The starting design is an antibody Fv that rests its heavy- and light-chain loops across the loops and strands of a GFA family protein from Burkholderiales. Every structure and binding effect here is a model prediction, and none is an experimental finding.

Target sequence, possibly a single domain: MRFAAEIDLAAPSLRCNCSFCLKVRCWASHVPPSAFRLLSGEADLSEYRFGAGRERHYFCRHCGVRPFGRGDSPRSGPFVGISVNCLDDASAAELARVPVTFVDGWHDVWDTPPQETRHL

Starting Fv, numbered sequentially along each chain: VH: QVQLVESGGGSVQPGRSLRLSCEASGFDFKYFSMHWVRQPPGKGLEWVSSINSNGKTTAYADSVKGRFTISRDNARNSLYLQMNSLRLEDTAFYYCAKPGNYYYGLAEGLQYWGQGTLVTVSS VL: QSVLTQPPSASGTPGQRVTISCSGSSSDSGRYLIYWYQQLPGTAPKLLIYRNNKRPSGVPDRFSGSRSGTSASLAISGLRSEDEADYYCAAVDIRIFLVMVFGTGTKVTVL

Predicted structure:
Amino acid sequence: MRFAAEIDLAAPSLRCNCSFCLKVRCWASHVPPSAFRLLSGEADLSEYRFGAGRERHYFCRHCGVRPFGRGDSPRSGPFVGISVNCLDDASAAELARVPVTFVDGWHDVWDTPPQETRHL
Amino acid sequence: QVQLVESGGGSVQPGRSLRLSCEASGFDFKYFSMHWVRQPPGKGLEWVSSINSNGKTTAYADSVKGRFTISRDNARNSLYLQMNSLRLEDTAFYYCAKPGNYYYGLAEGLQYWGQGTLVTVSS
Amino acid sequence: QSVLTQPPSASGTPGQRVTISCSGSSSDSGRYLIYWYQQLPGTAPKLLIYRNNKRPSGVPDRFSGSRSGTSASLAISGLRSEDEADYYCAAVDIRIFLVMVFGTGTKVTVL
């Protein structure tokens, strides 16, 4: 499975404490759908629906990796959440420099961090 | 269409209080942080205070900390700034501002501004 | 305590390139992003550049932002009379999107 995305790695990325993200250890960069193209491997993706079906997370059925999800946020409208660790073109040094914003998805607060972030 | 309308400005003596309001429309208010920025006449911009989307986290510039209180009422789409113990240097236009939509908080910058309300503190 | 210093003024003739600097003292330049605002006389500020170098829809591409370490710059190429305004940089902490600092401001004059 391969995709292309227009991502600004200097922009904040997200780590979230909601029940799904806490367990899968989400580290995502959100882009508009127009900045994302699925190039190949669509038939190899398994879909999991979260948040009453508003969020769709895609897993490779062969290796279990979650490369991206899709959603429609009341804050921004439609988005694609790309797992930052799935950016094969990014070096470890580039990934280490990506700014991280912790968000409190558990309480639906996306503009300030939760009280505890060390486990995210 | 996003609209932000400030009110509550006026002339007061030092040591008195004023409460500013900002009525918001054209977006779902409860999902966004809100911000107050002031500008003394003929001078530069100064950030004053911010409040997160659910109202539980606030921040203040050092120059107003302890005297000003930011609050919001998400049911009424309203943002407030309670200004106590006003000083001459608090004289300014006060702007209500909202960040952009794509990222949460100020990551998109303050994309929408009201026209401001004038607060004058003088003897 | 953060201070963002800009030159108080800059000028150019129509068609020239004008550059405005924004300098801060910071021990952690990777923890904040730079924004630029244009303020025409008698109006509220307008967002010109966000996240160091991005332009909102409707902002002409002759406005560009750049950043190196603790210094940032706004460039106005092809200067026009309507660019005569005050320009402010601002810094936002990427971990706490509630706190910001504005620069001292630069008045751009078109000669």

The heavy chain meets target Arg75, His30 and the loop from Trp110 to Thr112. The light chain covers target Ala11, Pro12, Pro99 and Thr101, and its Lys54 forms a salt bridge with target Asp8. Each variant is compared with the parent, the best design so far.

## Heavy-chain 31 and 104

Swapping heavy-chain tyrosine 31 to phenylalanine and tyrosine 104 to leucine decreases predicted binding. In the parent, Tyr31 lies against target Pro74 and Arg75, and Tyr104 against Trp110. The swaps remove a hydroxyl and an aromatic ring, respectively, but the variant cannot be placed reliably, so the cause stays open.

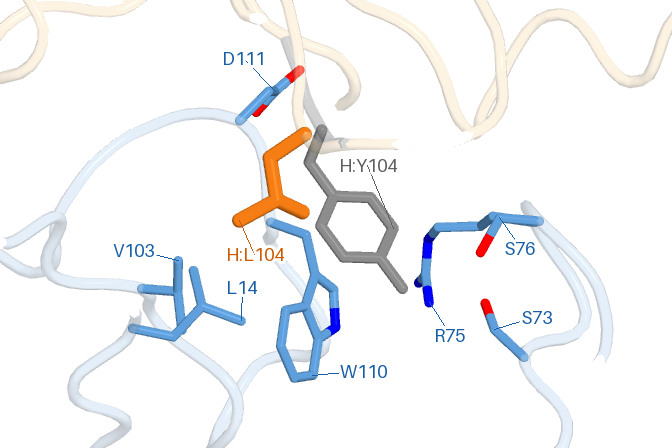
Heavy-chain tyrosine 104 (old side chain, gray) to leucine (new, orange), with target residues including Trp110 and Arg75 in blue. Throughout, dashed lines are the polar contacts of just the one model drawn; the description keeps to bonds found in a majority of the models.

## Heavy-chain 32 and 103

With heavy-chain phenylalanine 32 changed to methionine and tyrosine 103 to valine, the Fv is expected to bind far less strongly. Phe32 packs against target Arg75, and Tyr103 hydrogen-bonds to the backbone of His30. Losing a ring beside the arginine could be costly, but the new pose is uncertain and neither swap can be singled out.

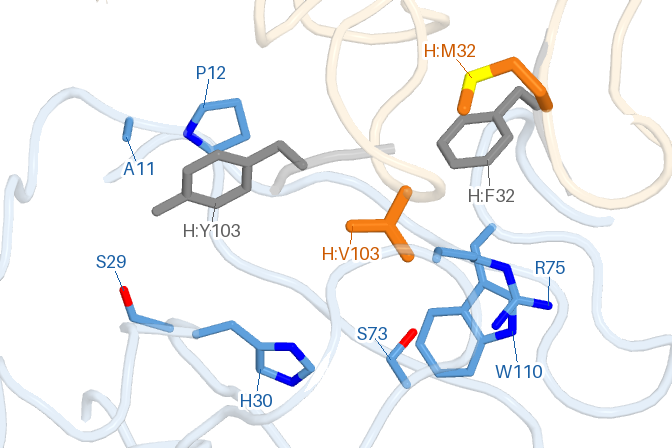
Heavy-chain tyrosine 103 to valine and phenylalanine 32 to methionine, laid onto the parent's pose near target His30 and Arg75.

## Heavy-chain 102 and 103

The variant taking heavy-chain tyrosine 102 to arginine and tyrosine 103 to methionine loses on predicted affinity. In this third heavy-chain loop, Tyr102 only grazes target Ser76, and methionine lacks the hydroxyl that Tyr103 offers for hydrogen bonding. With no dependable pose, the new contacts are unknown.

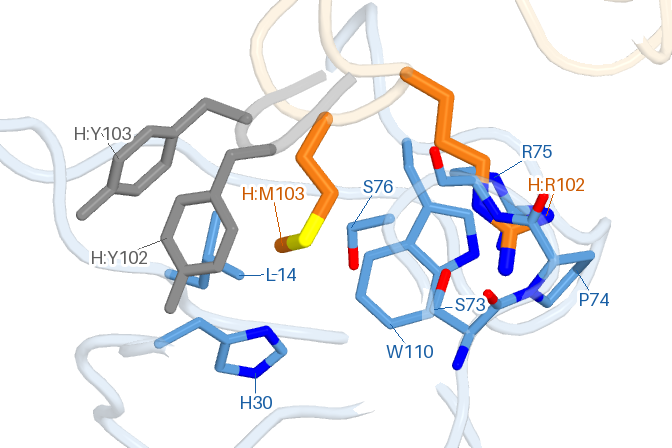
Heavy-chain tyrosine 102 to arginine and tyrosine 103 to methionine, overlaid on the parent's pose beside target His30, Arg75 and Ser76.

## Light-chain 51

According to the prediction, swapping light-chain arginine 51 to leucine gives better binding than the parent. The arginine, in the second light-chain loop, leans on target Ala11, while the leucine settles against Pro12. Both target residues are nonpolar, so a compact hydrocarbon probably suits them better than a long, charged side chain. Leu51 is carried forward.

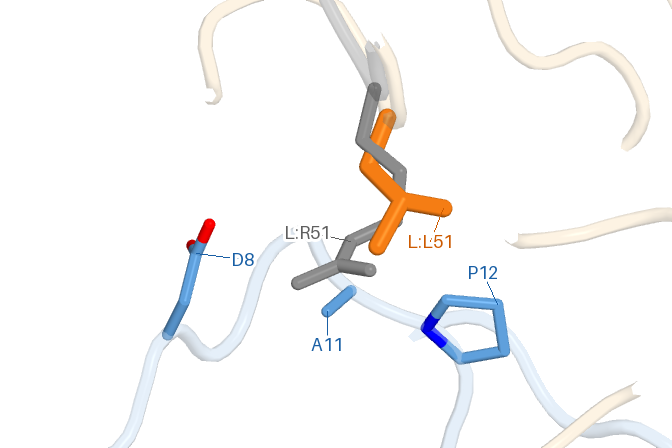
Light-chain arginine 51 to leucine, with target Asp8, Ala11 and Pro12.

## Light-chain 33 and 97

Changing light-chain leucine 33 to phenylalanine and phenylalanine 97 to arginine brings a predicted improvement. Phe33 keeps leucine's contact with target Pro12 and also reaches Pro99, and aromatic rings often pair well with proline. Where Phe97 rested on target Thr101, Arg97 hydrogen-bonds to the backbones of Phe102 and Trp110 and lies along Asp111 and Thr112.

Nearby, light-chain Ile94 shifts from target Pro99 to Pro12, and light-chain Arg95 gains a hydrogen bond to the Val100 backbone and packing on Phe102. The credit cannot be divided, and both swaps join the parent.

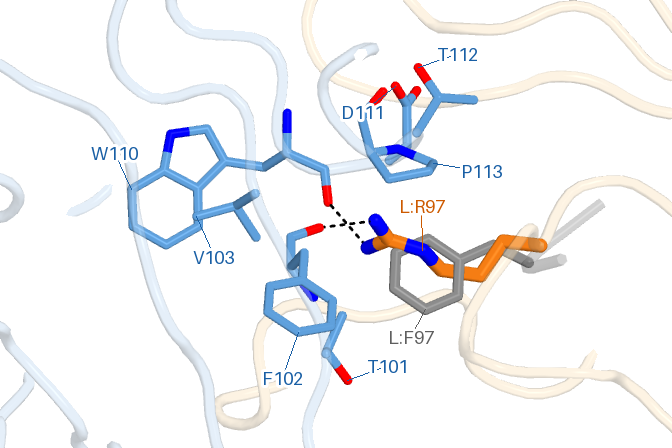
Light-chain phenylalanine 97 to arginine, among target Thr101, Phe102, Trp110, Asp111 and Thr112.

## Heavy-chain 53 and light-chain 95

When heavy-chain serine 53 goes to tyrosine and light-chain arginine 95 to lysine, the modelled interaction is badly undermined. Tyr53 reaches target Asp108 and Val109 and keeps its backbone bond to Asp111, but gives up serine's side-chain bond there. Neighboring heavy-chain Ser33 and Asn52 lose hydrogen bonds to target Asp111 and Thr112, suggesting that the ring disturbs this polar cluster. Lys95 also lets go of target Val100 and Phe102, so either swap may contribute.

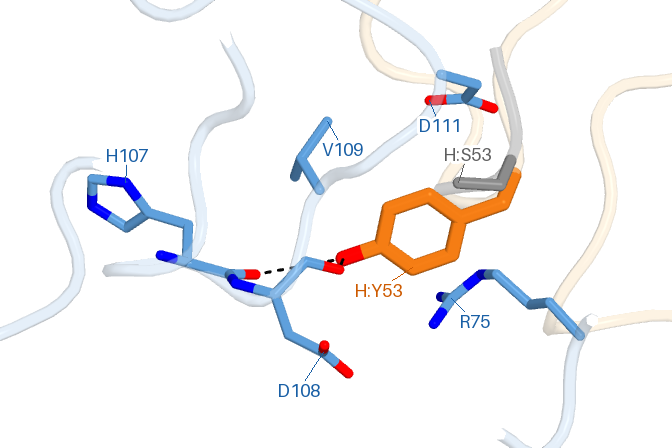
Heavy-chain serine 53 to tyrosine, beside target Asp108, Val109 and Asp111.

## Heavy-chain 103 and light-chain 96

Swapping heavy-chain tyrosine 103 to proline and light-chain isoleucine 96 to threonine makes essentially no predicted change to binding. In the current parent, Tyr103 spreads over target His30, Val31, Pro32, Ser76 and Phe79 and hydrogen-bonds to the Pro78 backbone. Proline merely brushes His30 and Ser76, so that broad contact may be worth less than it looks. Both side chains at light-chain 96 only skim the target around Thr112. The parent stays.

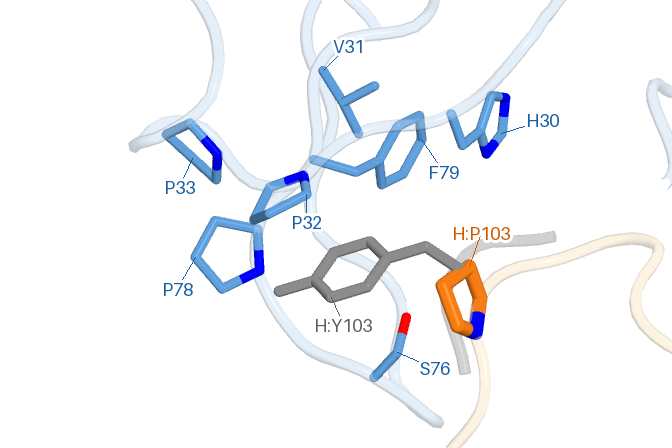
Heavy-chain tyrosine 103 to proline, facing target His30, Val31, Pro32, Ser76 and Phe79.

## Heavy-chain 52 and 106

With heavy-chain asparagine 52 and leucine 106 each changed to serine, the Fv is expected to bind about as strongly as before. Ser52 loses asparagine's hydrogen bond and packing with target Thr112, and Ser106 drops leucine's contact with Pro12. The light chain also serves both spots, which may cushion the losses. Neither swap is kept.

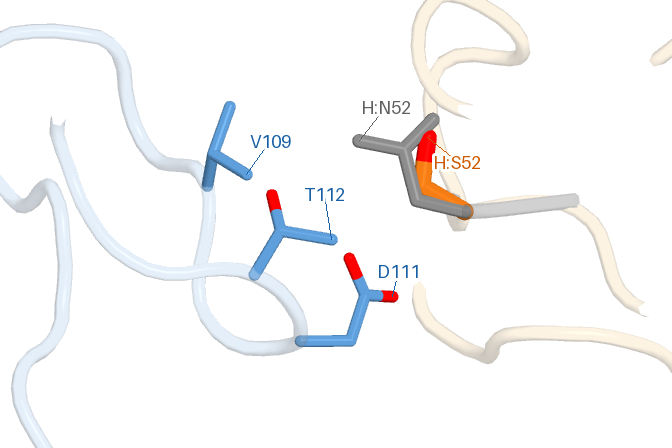
Heavy-chain asparagine 52 to serine, near target Asp111 and Thr112.

## Heavy-chain 103 and light-chain 95

The variant taking heavy-chain tyrosine 103 to isoleucine and light-chain arginine 95 to asparagine roughly ties on predicted affinity. Ile103 gives up the bond to target Pro78 but keeps the nonpolar part of the patch: Val31, Pro32 and Phe79. Asn95 loses arginine's hold on target Val100 and Phe102. Both swaps could be neutral, or one could offset the other, and the parent is unchanged.

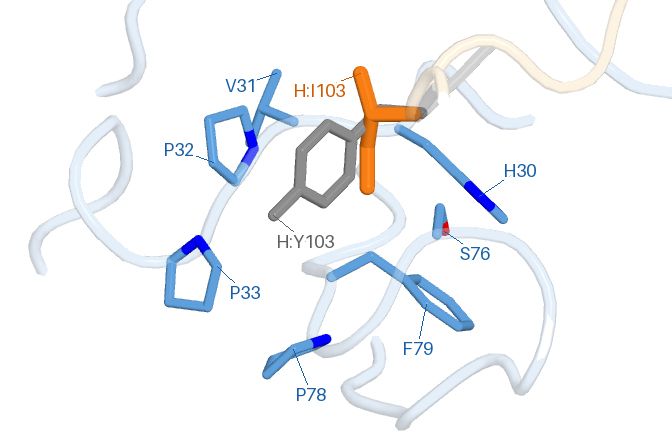
Heavy-chain tyrosine 103 to isoleucine, with target Val31, Pro32, Pro78 and Phe79.

## Light-chain 97

The prediction has light-chain arginine 97 to glutamine binding worse than the parent. Glutamine still touches target Asp111 but loses the hydrogen bonds to the Phe102 and Trp110 backbones, along with the packing on Thr112. This lone swap shows that the arginine matters, probably because its reach and hydrogen-bond donors let it bridge strand and loop. Its charge may also suit the nearby aspartate.

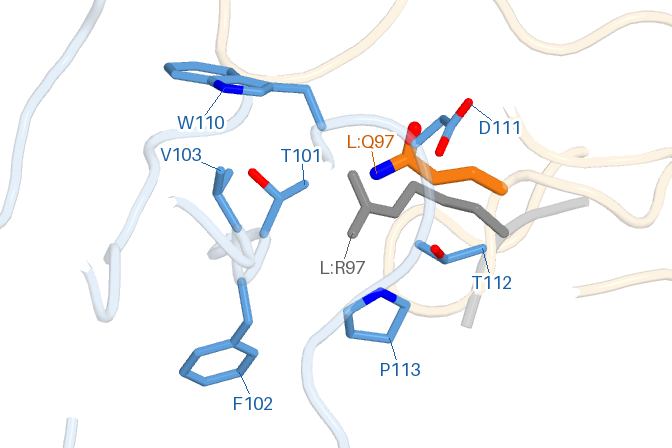
Light-chain arginine 97 to glutamine, amid target Phe102, Trp110, Asp111 and Thr112.

## Heavy-chain 102

The computed effect of heavy-chain tyrosine 102 to arginine, this time alone, is a large reduction in binding. Tyrosine only brushes target Arg75 and Ser76, and arginine only brushes Asp111, so direct contacts explain little. Heavy-chain Tyr103, however, leaves target Val31, Pro32 and Ser76 for Trp110. Tyr102 may help shape the loop, or a positive charge may be unwelcome near Arg75. Either reading fits the earlier loss with this swap.

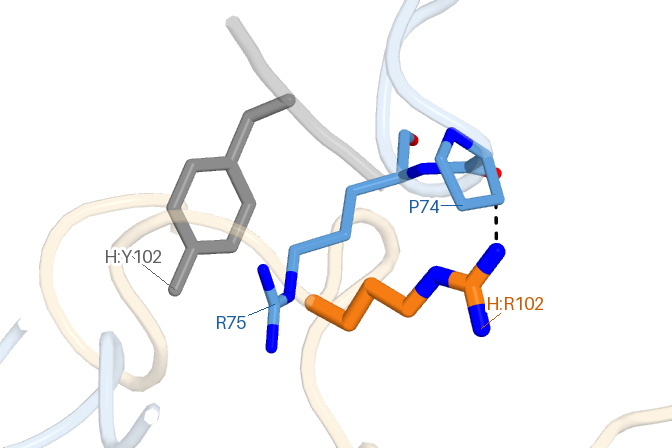
Heavy-chain tyrosine 102 to arginine near target Pro74 and Arg75, with the parent laid onto the new pose.

## Heavy-chain 103

Swapping heavy-chain tyrosine 103 to aspartate leaves the modelled interaction largely undisturbed. The short, charged side chain makes no lasting contact with the target, abandoning the whole patch around Val31 and Phe79. The contacts do not explain the tie, but like the proline variant it suggests that this parent does not depend on Tyr103. The swap is not kept.

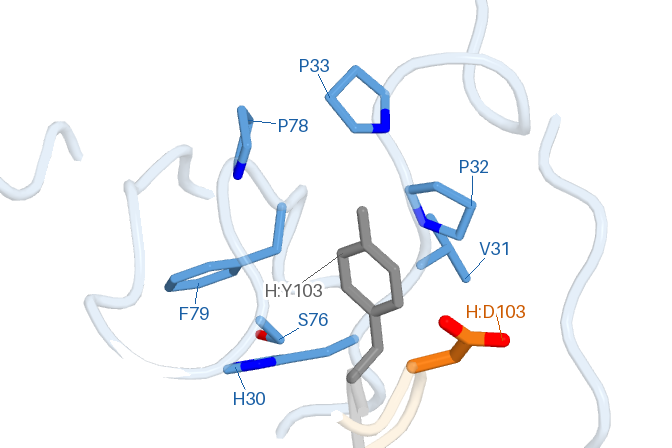
Heavy-chain tyrosine 103 to aspartate, opposite target His30, Val31, Pro32 and Phe79.

## Heavy-chain 53 and 101

Changing heavy-chain serine 53 to asparagine and asparagine 101 to glycine lowers predicted binding. Asn53 hovers by target Asp111 without serine's hydrogen bonds, while position 101 stays in faint contact with Arg75. The third heavy-chain loop also rearranges, with Tyr102 bonding to the target His30 and Val31 backbones and Tyr103 moving to Pro12. Lost bonds at Asp111 echo the Tyr53 variant, though glycine's flexibility could also be responsible.

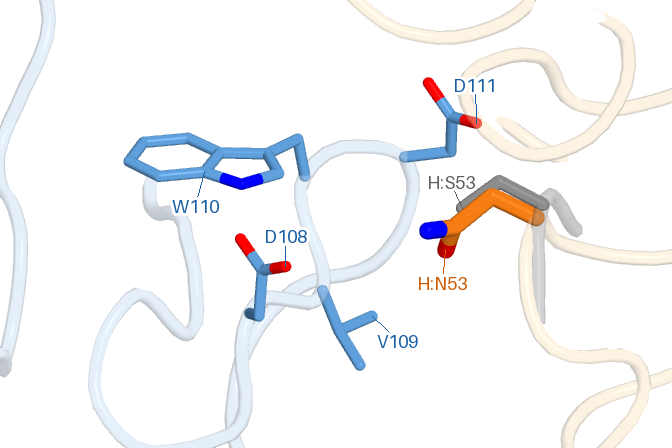
Heavy-chain serine 53 to asparagine, alongside target Asp108, Val109, Trp110 and Asp111.

## Heavy-chain 103 and light-chain 56

With heavy-chain tyrosine 103 changed to isoleucine and light-chain proline 56 to glutamine, the Fv is expected to bind more strongly. Ile103 again trades tyrosine's wider contact for target Val31, Pro32 and Phe79, a plausible match for a branched hydrocarbon. Light-chain 56 has no stable target contact before or after. Asn95 may have masked a benefit from isoleucine earlier, or Gln56 may act indirectly. Neither swap is tested alone, and both are kept.

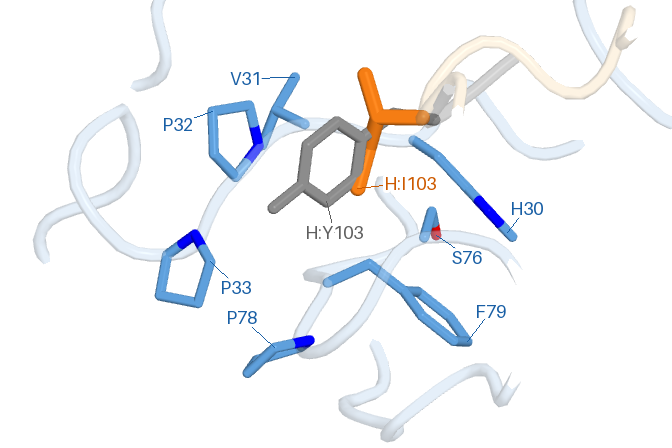
Heavy-chain tyrosine 103 to isoleucine, set against target Val31, Pro32 and Phe79.

## What the predictions favor

The best design overall carries heavy-chain Ile103 and light-chain Phe33, Leu51, Gln56 and Arg97. It has a confidently modelled interface and is predicted to bind far better than the start.

Final Fv: VH: QVQLVESGGGSVQPGRSLRLSCEASGFDFKYFSMHWVRQPPGKGLEWVSSINSNGKTTAYADSVKGRFTISRDNARNSLYLQMNSLRLEDTAFYYCAKPGNYIYGLAEGLQYWGQGTLVTVSS VL: QSVLTQPPSASGTPGQRVTISCSGSSSDSGRYFIYWYQQLPGTAPKLLIYLNNKRQSGVPDRFSGSRSGTSASLAISGLRSEDEADYYCAAVDIRIRLVMVFGTGTKVTVL

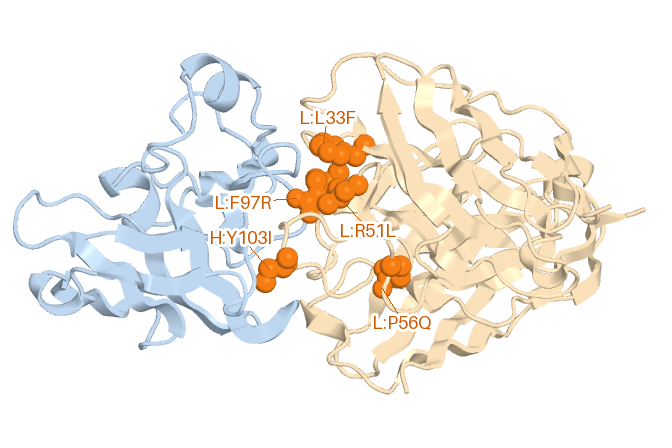
The final complex, with the target pale blue, the Fv pale orange and side chains that differ from the start as orange spheres.

The predictions favor nonpolar cover for target Pro12 and Pro99, supplied by light-chain Leu51, Phe33 and Ile94. Along target Val100 to Phe102 and the Trp110 loop, they favor long hydrogen-bond donors that reach the backbone, most clearly light-chain Arg97, with Arg95 less certain. Target Asp111 appears to want a small hydrogen-bonding partner at heavy-chain 53, where serine serves.

Around target Arg75, keeping heavy-chain Tyr31, Phe32 and Tyr102 is the safer choice, though only Tyr102 is tested alone. Heavy-chain 103 is tolerant once the light-chain swaps are in place, and isoleucine suits its nonpolar patch. The swaps to avoid are arginine at heavy-chain 102, glutamine at light-chain 97 and, more tentatively, larger side chains at heavy-chain 53.